# Side-chain replacements in a minibinder against a bacterial four-helix bundle

The target is a bacterial four-helix bundle protein, possibly one domain of a longer chain.

Target sequence: MDFRDLDVWNLSMDLVEDVYKVTKALPKSEMFGLIDQMRRASISIPSNIAEGNGRQHSREYINFLYIALGSLLELITQTELARRLDYISSEQSLLITEKCTTINKMLRALIRAIKKDRVR

Starting binder, 84 residues: SKSSRLLEIAPDMLEQVAKNFKEVIEEDGEDDDDDDDDEDVEDIKKQLKKVLSRIFEMFARLFINQGDDDAVDELFARFARYLS

This is the structural model for those sequences.
Amino acid sequence: MDFRDLDVWNLSMDLVEDVYKVTKALPKSEMFGLIDQMRRASISIPSNIAEGNGRQHSREYINFLYIALGSLLELITQTELARRLDYISSEQSLLITEKCTTINKMLRALIRAIKKDRVR
Amino acid sequence: SKSSRLLEIAPDMLEQVAKNFKEVIEEDGEDDDDDDDDEDVEDIKKQLKKVLSRIFEMFARLFINQGDDDAVDELFARFARYLS
Repeated sequence: MDFRDLDVWNLSMDLVEDVYKVTKALPKSEMFGLIDQMRRASISIPSNIAEGNGRQHSREYINFLYIALGSLLELITQTELARRLDYISSEQSLLITEKCTTINKMLRALIRAIKKDRVR
Repeated sequence: SKSSRLLEIAPDMLEQVAKNFKEVIEEDGEDDDDDDDDEDVEDIKKQLKKVLSRIFEMFARLFINQGDDDAVDELFARFARYLS
């Protein structure tokens, strides 16, 4: 299956777009701090899903999905920090974190499915 | 004051990240199909430590940008067990 057919990959690409829009609200002084970190974390999610999907061995695939999951949790933390520092509104924060919640569920379900299939 | 607020929220955020990874690790570790599970757990632990280190660096950078060296030291004291 091509990674472009994965719902989780497509939703994570939508998340990257949301992060780029929302981080425009952060002060310019954060360009090389929180803005850069949030954008890098968001890009890492679909990048690692795609990289893992291309791997021959399921253990490698799962490892890349854990990296994507880690980047997702990093982004959730950075987004909440931006909200608590009053850089973004609660509405902007929810835009990102609602997608993160859905992607988290999808990543964990995908990992479980790969583990079950590897026995066969 | 920002530093005080960050010191209050940083442990909770890191604890939540560690909890989420621990739940993933426990699902992996309870699946005793073969010896590969031990390697998966170690790989997950490596990813958890990398993520925790990146979040730690994020908070430390914010304290440094605010010029609050005491907050950086307090952050280290609170997070030492997560970074080992």

The site is largely helical. Target Tyr66, Ile67, Leu73 and Leu81 form a nonpolar strip bordered by Glu74 and Arg84, with the basic Arg59, Lys115 and Arg118 toward one end. The binder meets it with helices 1 and 2 and the acidic loop between them.

All structures and binding outcomes here are computed rather than measured. Each candidate carries one or two replacements in the binder, made on the running best.

## 1. Asp28 to Val

With Asp28 to Val, predicted binding is far stronger than that of the starting design. In helix 1, aspartate hydrogen-bonds to target Tyr66 and pairs with target Lys115, whereas valine rests against the tyrosine. Binder Glu27 also gains contact with Tyr66, while salt bridges elsewhere disappear, suggesting that nonpolar cover for the ring outweighs them. This candidate becomes the running best.

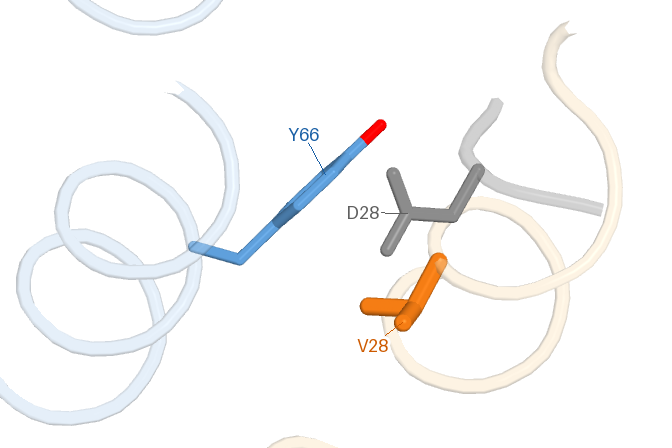
Asp28 to Val beside target Tyr66, with the old side chain gray, the new one orange and the target blue. Dashes in these pictures mark polar contacts in a single prediction; the text follows the consensus of the predictions, so the two can differ.

## 2. Met13 to Ser

According to the prediction, the Met13 to Ser candidate binds far worse than the running best. Methionine reaches from helix 1 across target Thr77, Glu80, Leu81 and Arg84. Serine only grazes Arg84 and is probably too short and polar to cover this patch.

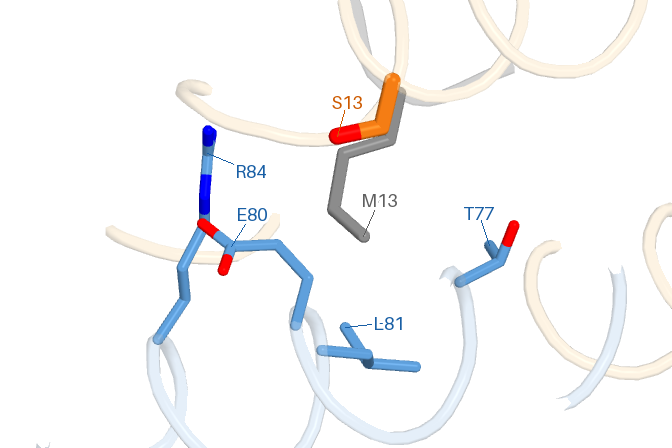
Met13 to Ser with target Thr77, Glu80, Leu81 and Arg84.

## 3. Arg5 to Tyr and Asp31 to Glu

After Arg5 to Tyr and Asp31 to Glu, the modelled complex holds about as before. Helix 1 loses a hydrogen bond to the target Arg84 backbone and a salt bridge to target Asp86, and the loop loses bridges to target Arg59 and Arg118. These links appear dispensable, and neither replacement is kept.

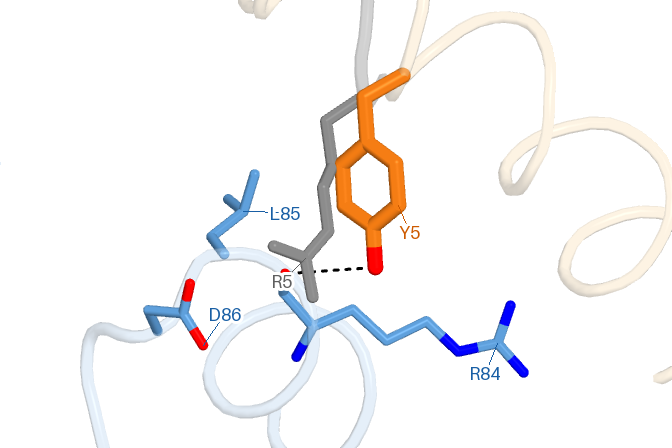
Arg5 to Tyr with target Arg84, Leu85 and Asp86.

## 4. Leu62 to Met

For Leu62 to Met, computed binding is on par with the running best. Leucine in helix 2 skims target Glu30, Leu81 and Leu85. Methionine meets Leu81 more fully without evident benefit, so leucine stays.

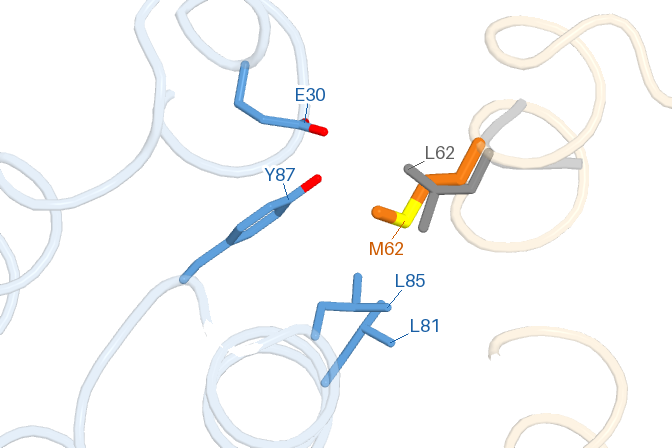
Leu62 to Met with target Glu30, Leu81, Leu85 and Tyr87.

## 5. Val17 to Leu and Val24 to Ala

The candidate with Val17 to Leu and Val24 to Ala, both in helix 1, is predicted to bind far worse. Leucine adds contact with target Leu73, but alanine gives up valine's packing against target Tyr66 and Leu69. Binder Glu27 also leaves Tyr66. Uncovering the tyrosine is a plausible cause, although neither replacement is tested alone.

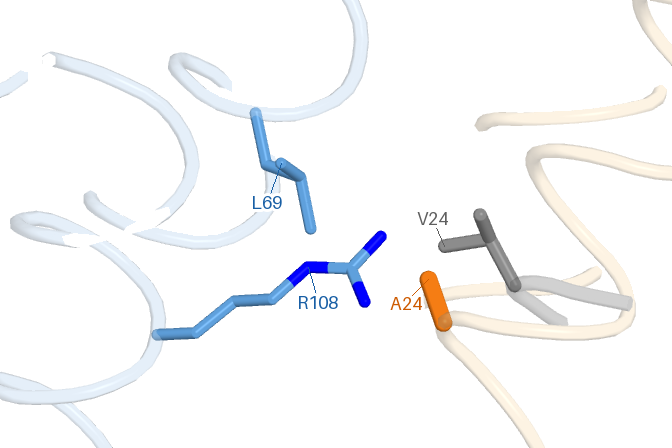
Val24 to Ala with target Leu69 and Arg108.

## 6. Phe59 to Leu

Owing to Phe59 to Leu, the modelled complex weakens greatly. Either side chain reaches target Leu81 from helix 2, so the contacts do not explain the loss. The larger aromatic ring may fill the space better or support the binder's fold.

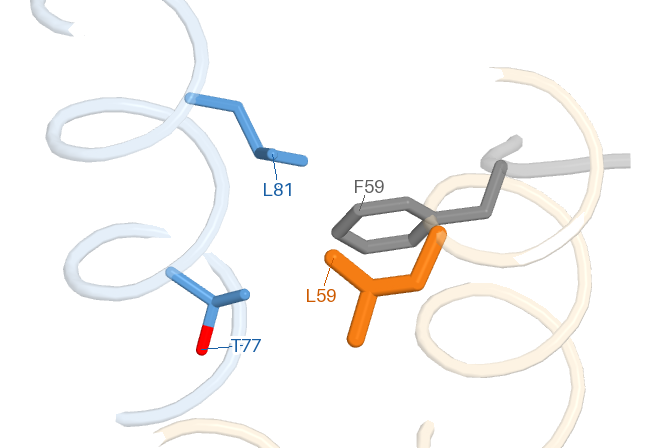
Phe59 to Leu with target Thr77 and Leu81.

## 7. Val28 to Met and Arg54 to His

With Val28 to Met and Arg54 to His, expected binding is far weaker than that of the running best. Methionine still lies against target Tyr66, while the shorter, mostly neutral histidine in helix 2 loses arginine's salt bridge to target Glu74. The missing bridge may be responsible, but methionine's bulk could also contribute.

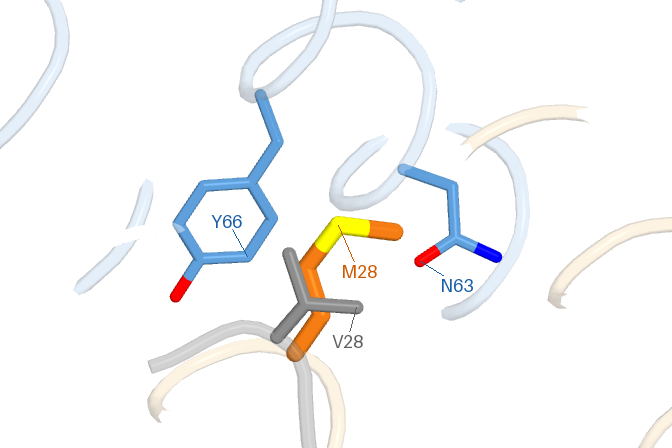
Val28 to Met with target Asn63 and Tyr66.

## 8. Ile9 to Tyr

According to the prediction, the Ile9 to Tyr candidate binds much like the running best. Both residues lean from helix 1 onto target Arg84, whose long side chain seems to accept either shape. Binder Val24 loses contact with target Tyr66 at no clear cost. Isoleucine is retained.

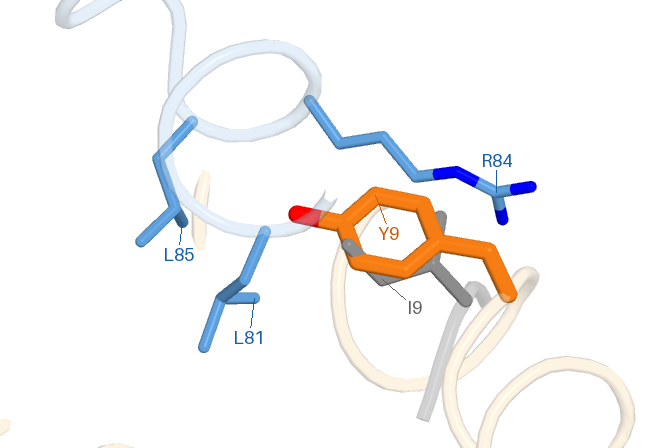
Ile9 to Tyr with target Leu81, Arg84 and Leu85.

## 9. Asp31 to Asn and Gln47 to Arg

Following Asp31 to Asn and Gln47 to Arg, the computed complex is about as stable as before. Neutral asparagine in the loop stays against target Lys115 but forfeits the bridges to target Arg59 and Arg118. In helix 2, arginine touches target Ile67 as glutamine does. The charge at binder position 31 appears unnecessary, and neither replacement is adopted.

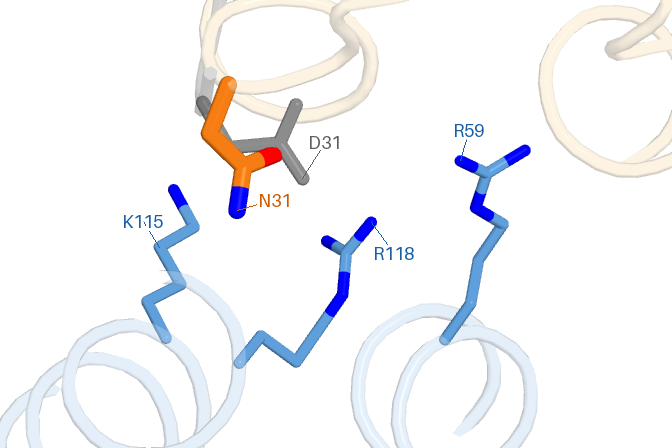
Asp31 to Asn with target Arg59, Lys115 and Arg118.

## 10. Phe59 to His

For Phe59 to His, predicted binding falls far below that of the running best. Histidine still contacts target Leu81, while neighboring binder Met58 moves from target Gln78 to Gly33 and Leu34. Taken with the leucine result, this suggests that the position needs both size and nonpolar character.

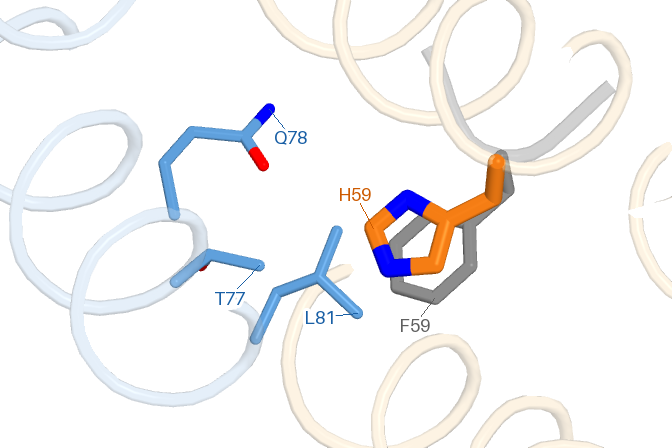
Phe59 to His with target Thr77, Gln78 and Leu81.

## 11. Asp32 to Glu

The Asp32 to Glu candidate is predicted to bind about as well as the running best. The loop aspartate pairs with target Arg118, whereas glutamate finds no lasting partner despite its equal charge. This bridge seems to contribute little, and aspartate remains.

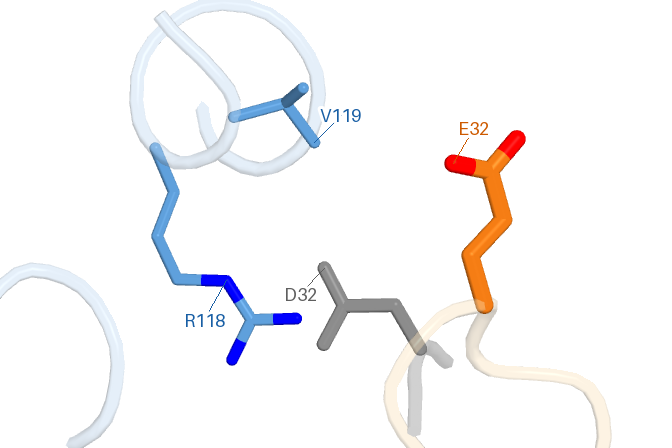
Asp32 to Glu with target Arg118 and Val119.

## 12. Arg5 to Gly and Arg54 to Tyr

After Arg5 to Gly and Arg54 to Tyr, the modelled complex weakens sharply. Glycine loses the links to target Arg84 and Asp86, and tyrosine cannot form the salt bridge to target Glu74. Candidates 3 and 7 point toward binder Arg54 as the greater loss, though glycine may also destabilize helix 1.

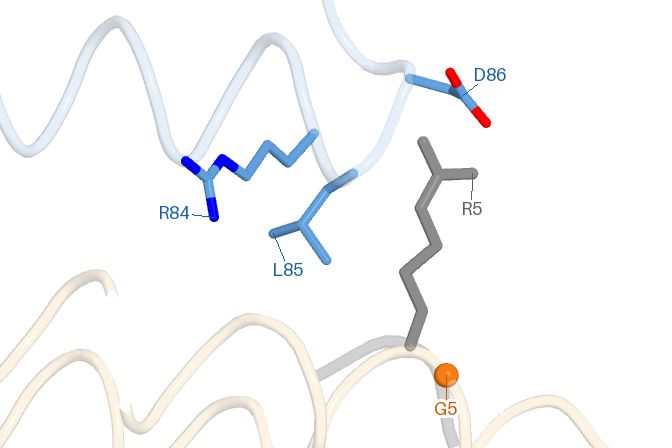
Arg5 to Gly with target Arg84, Leu85 and Asp86.

## 13. Asp38 to Pro and Ile44 to Thr

With Asp38 to Pro and Ile44 to Thr, computed binding is stronger than that of the running best. Threonine preserves isoleucine's contacts with target Asn63 and Ile67 and adds a hydrogen bond to Asn63. Neither residue at position 38 steadily touches the target, but proline may stiffen the start of helix 2, and nearby binder Asp36 gains bridges to target Arg59 and Arg118. Either replacement could account for the gain, and both are carried forward.

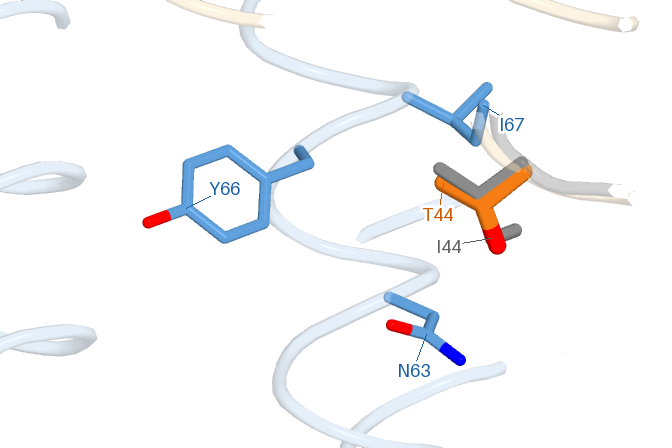
Ile44 to Thr with target Asn63, Tyr66 and Ile67.

## 14. Val51 to Lys and Leu62 to Phe

According to the prediction, the candidate with Val51 to Lys and Leu62 to Phe binds much like the running best. On helix 2, lysine adds a hydrogen bond to target Ser71 and a bridge to target Glu74, and phenylalanine settles against target Leu81 and Leu85. The cost of stripping water from lysine may offset these contacts. Neither replacement is kept.

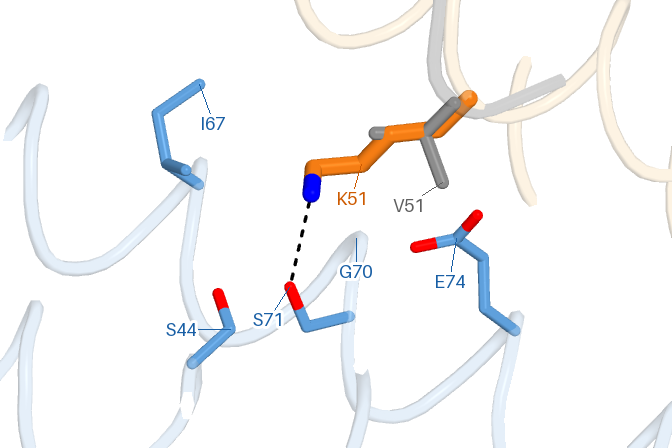
Val51 to Lys with target Gly70, Ser71 and Glu74.

## 15. Met13 to Arg and Gln66 to Lys

Following Met13 to Arg and Gln66 to Lys, the computed complex becomes much weaker. Arginine trades methionine's packing on target Glu80, Leu81 and Arg84 for a salt bridge to Glu80. Position 66 in helix 2 has no stable target contact either way, so lost packing is the likelier cause, as with serine.

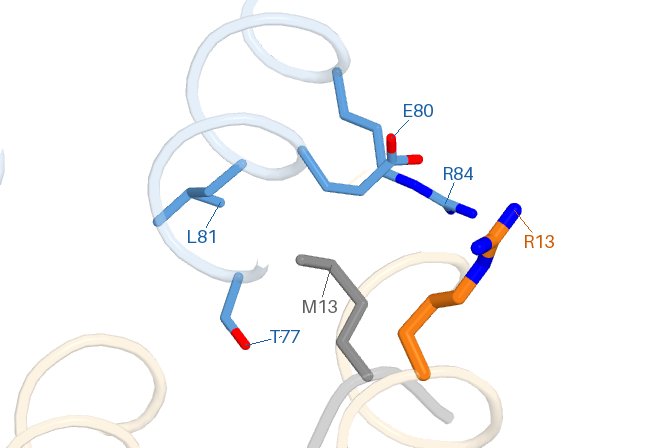
Met13 to Arg with target Thr77, Glu80, Leu81 and Arg84.

## 16. Ile55 to Arg

For Ile55 to Arg, predicted binding is weaker than that of the running best. Isoleucine in helix 2 lies against target Glu74. Arginine adds a bridge to it and hydrogen bonds to target Ser44 and Ser71, but the binder shifts, separating its Met13 from target Arg84 and its Phe21 from target Leu73. The polar gains apparently fail to repay the disturbed packing.

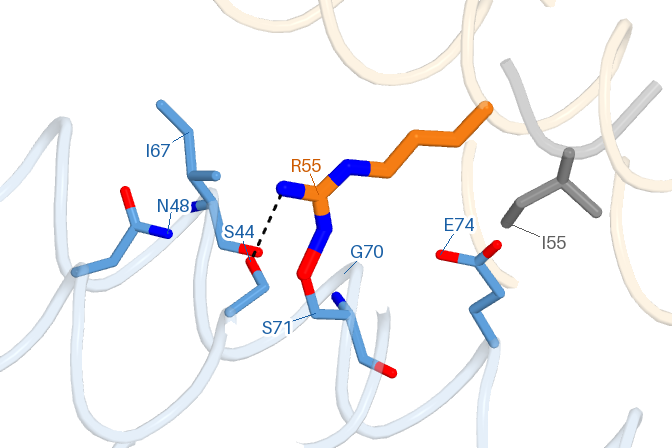
Ile55 to Arg with target Ser44, Ser71 and Glu74.

## 17. Leu62 to Phe

With Leu62 to Phe alone, the modelled complex holds about as before. The ring makes fuller contact than leucine with target Glu30, Leu81 and Leu85. As with methionine, extra packing here seems to add little, and leucine stays.

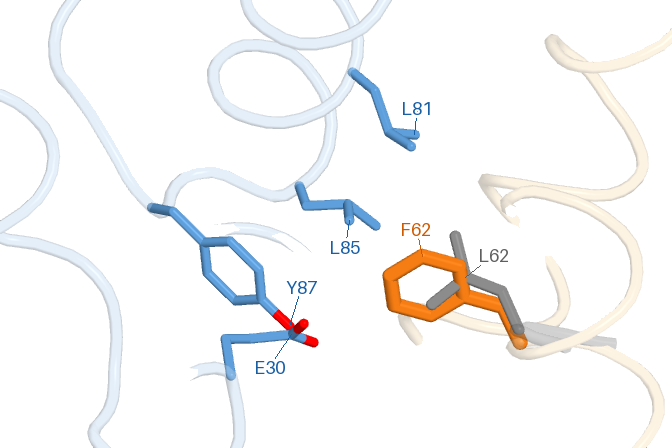
Leu62 to Phe with target Glu30, Leu81, Leu85 and Tyr87.

## The resulting design and what the target favors

The best design is candidate 13, which carries Asp28 to Val, Asp38 to Pro and Ile44 to Thr. It is predicted to bind far better than the start, with a confidently modelled interface.

Final sequence: SKSSRLLEIAPDMLEQVAKNFKEVIEEVGEDDDDDDDPEDVEDTKKQLKKVLSRIFEMFARLFINQGDDDAVDELFARFARYLS

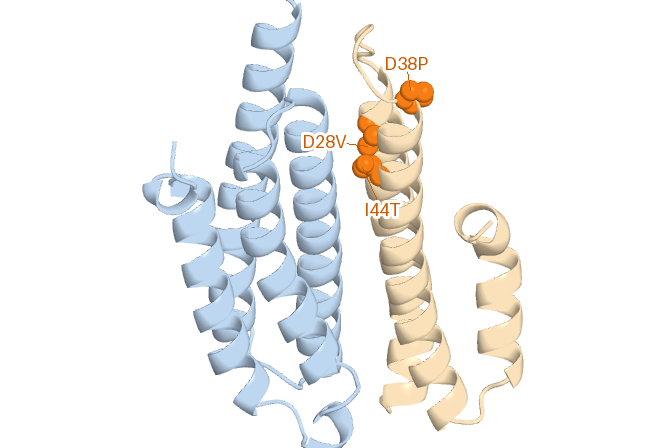
The final complex, with the target pale blue, the binder pale orange and side chains that differ from the start as orange spheres.

The predictions favor nonpolar cover at both ends of the target's strip: binder Met13 and Phe59 around target Leu81, and binder Val28, probably with Val24, at target Tyr66. On the less certain evidence of paired replacements, they also favor binder Arg54 opposite target Glu74, and a small hydrogen-bonding Thr44 beside target Asn63 together with binder Pro38.

Binder positions 9, 31, 32 and 62 tolerate the replacements tried without predicted gain, and an added salt bridge does not reliably help. The predictions argue against a short or charged residue at binder position 13, a smaller or more polar one at 59, and a long, charged one at 55.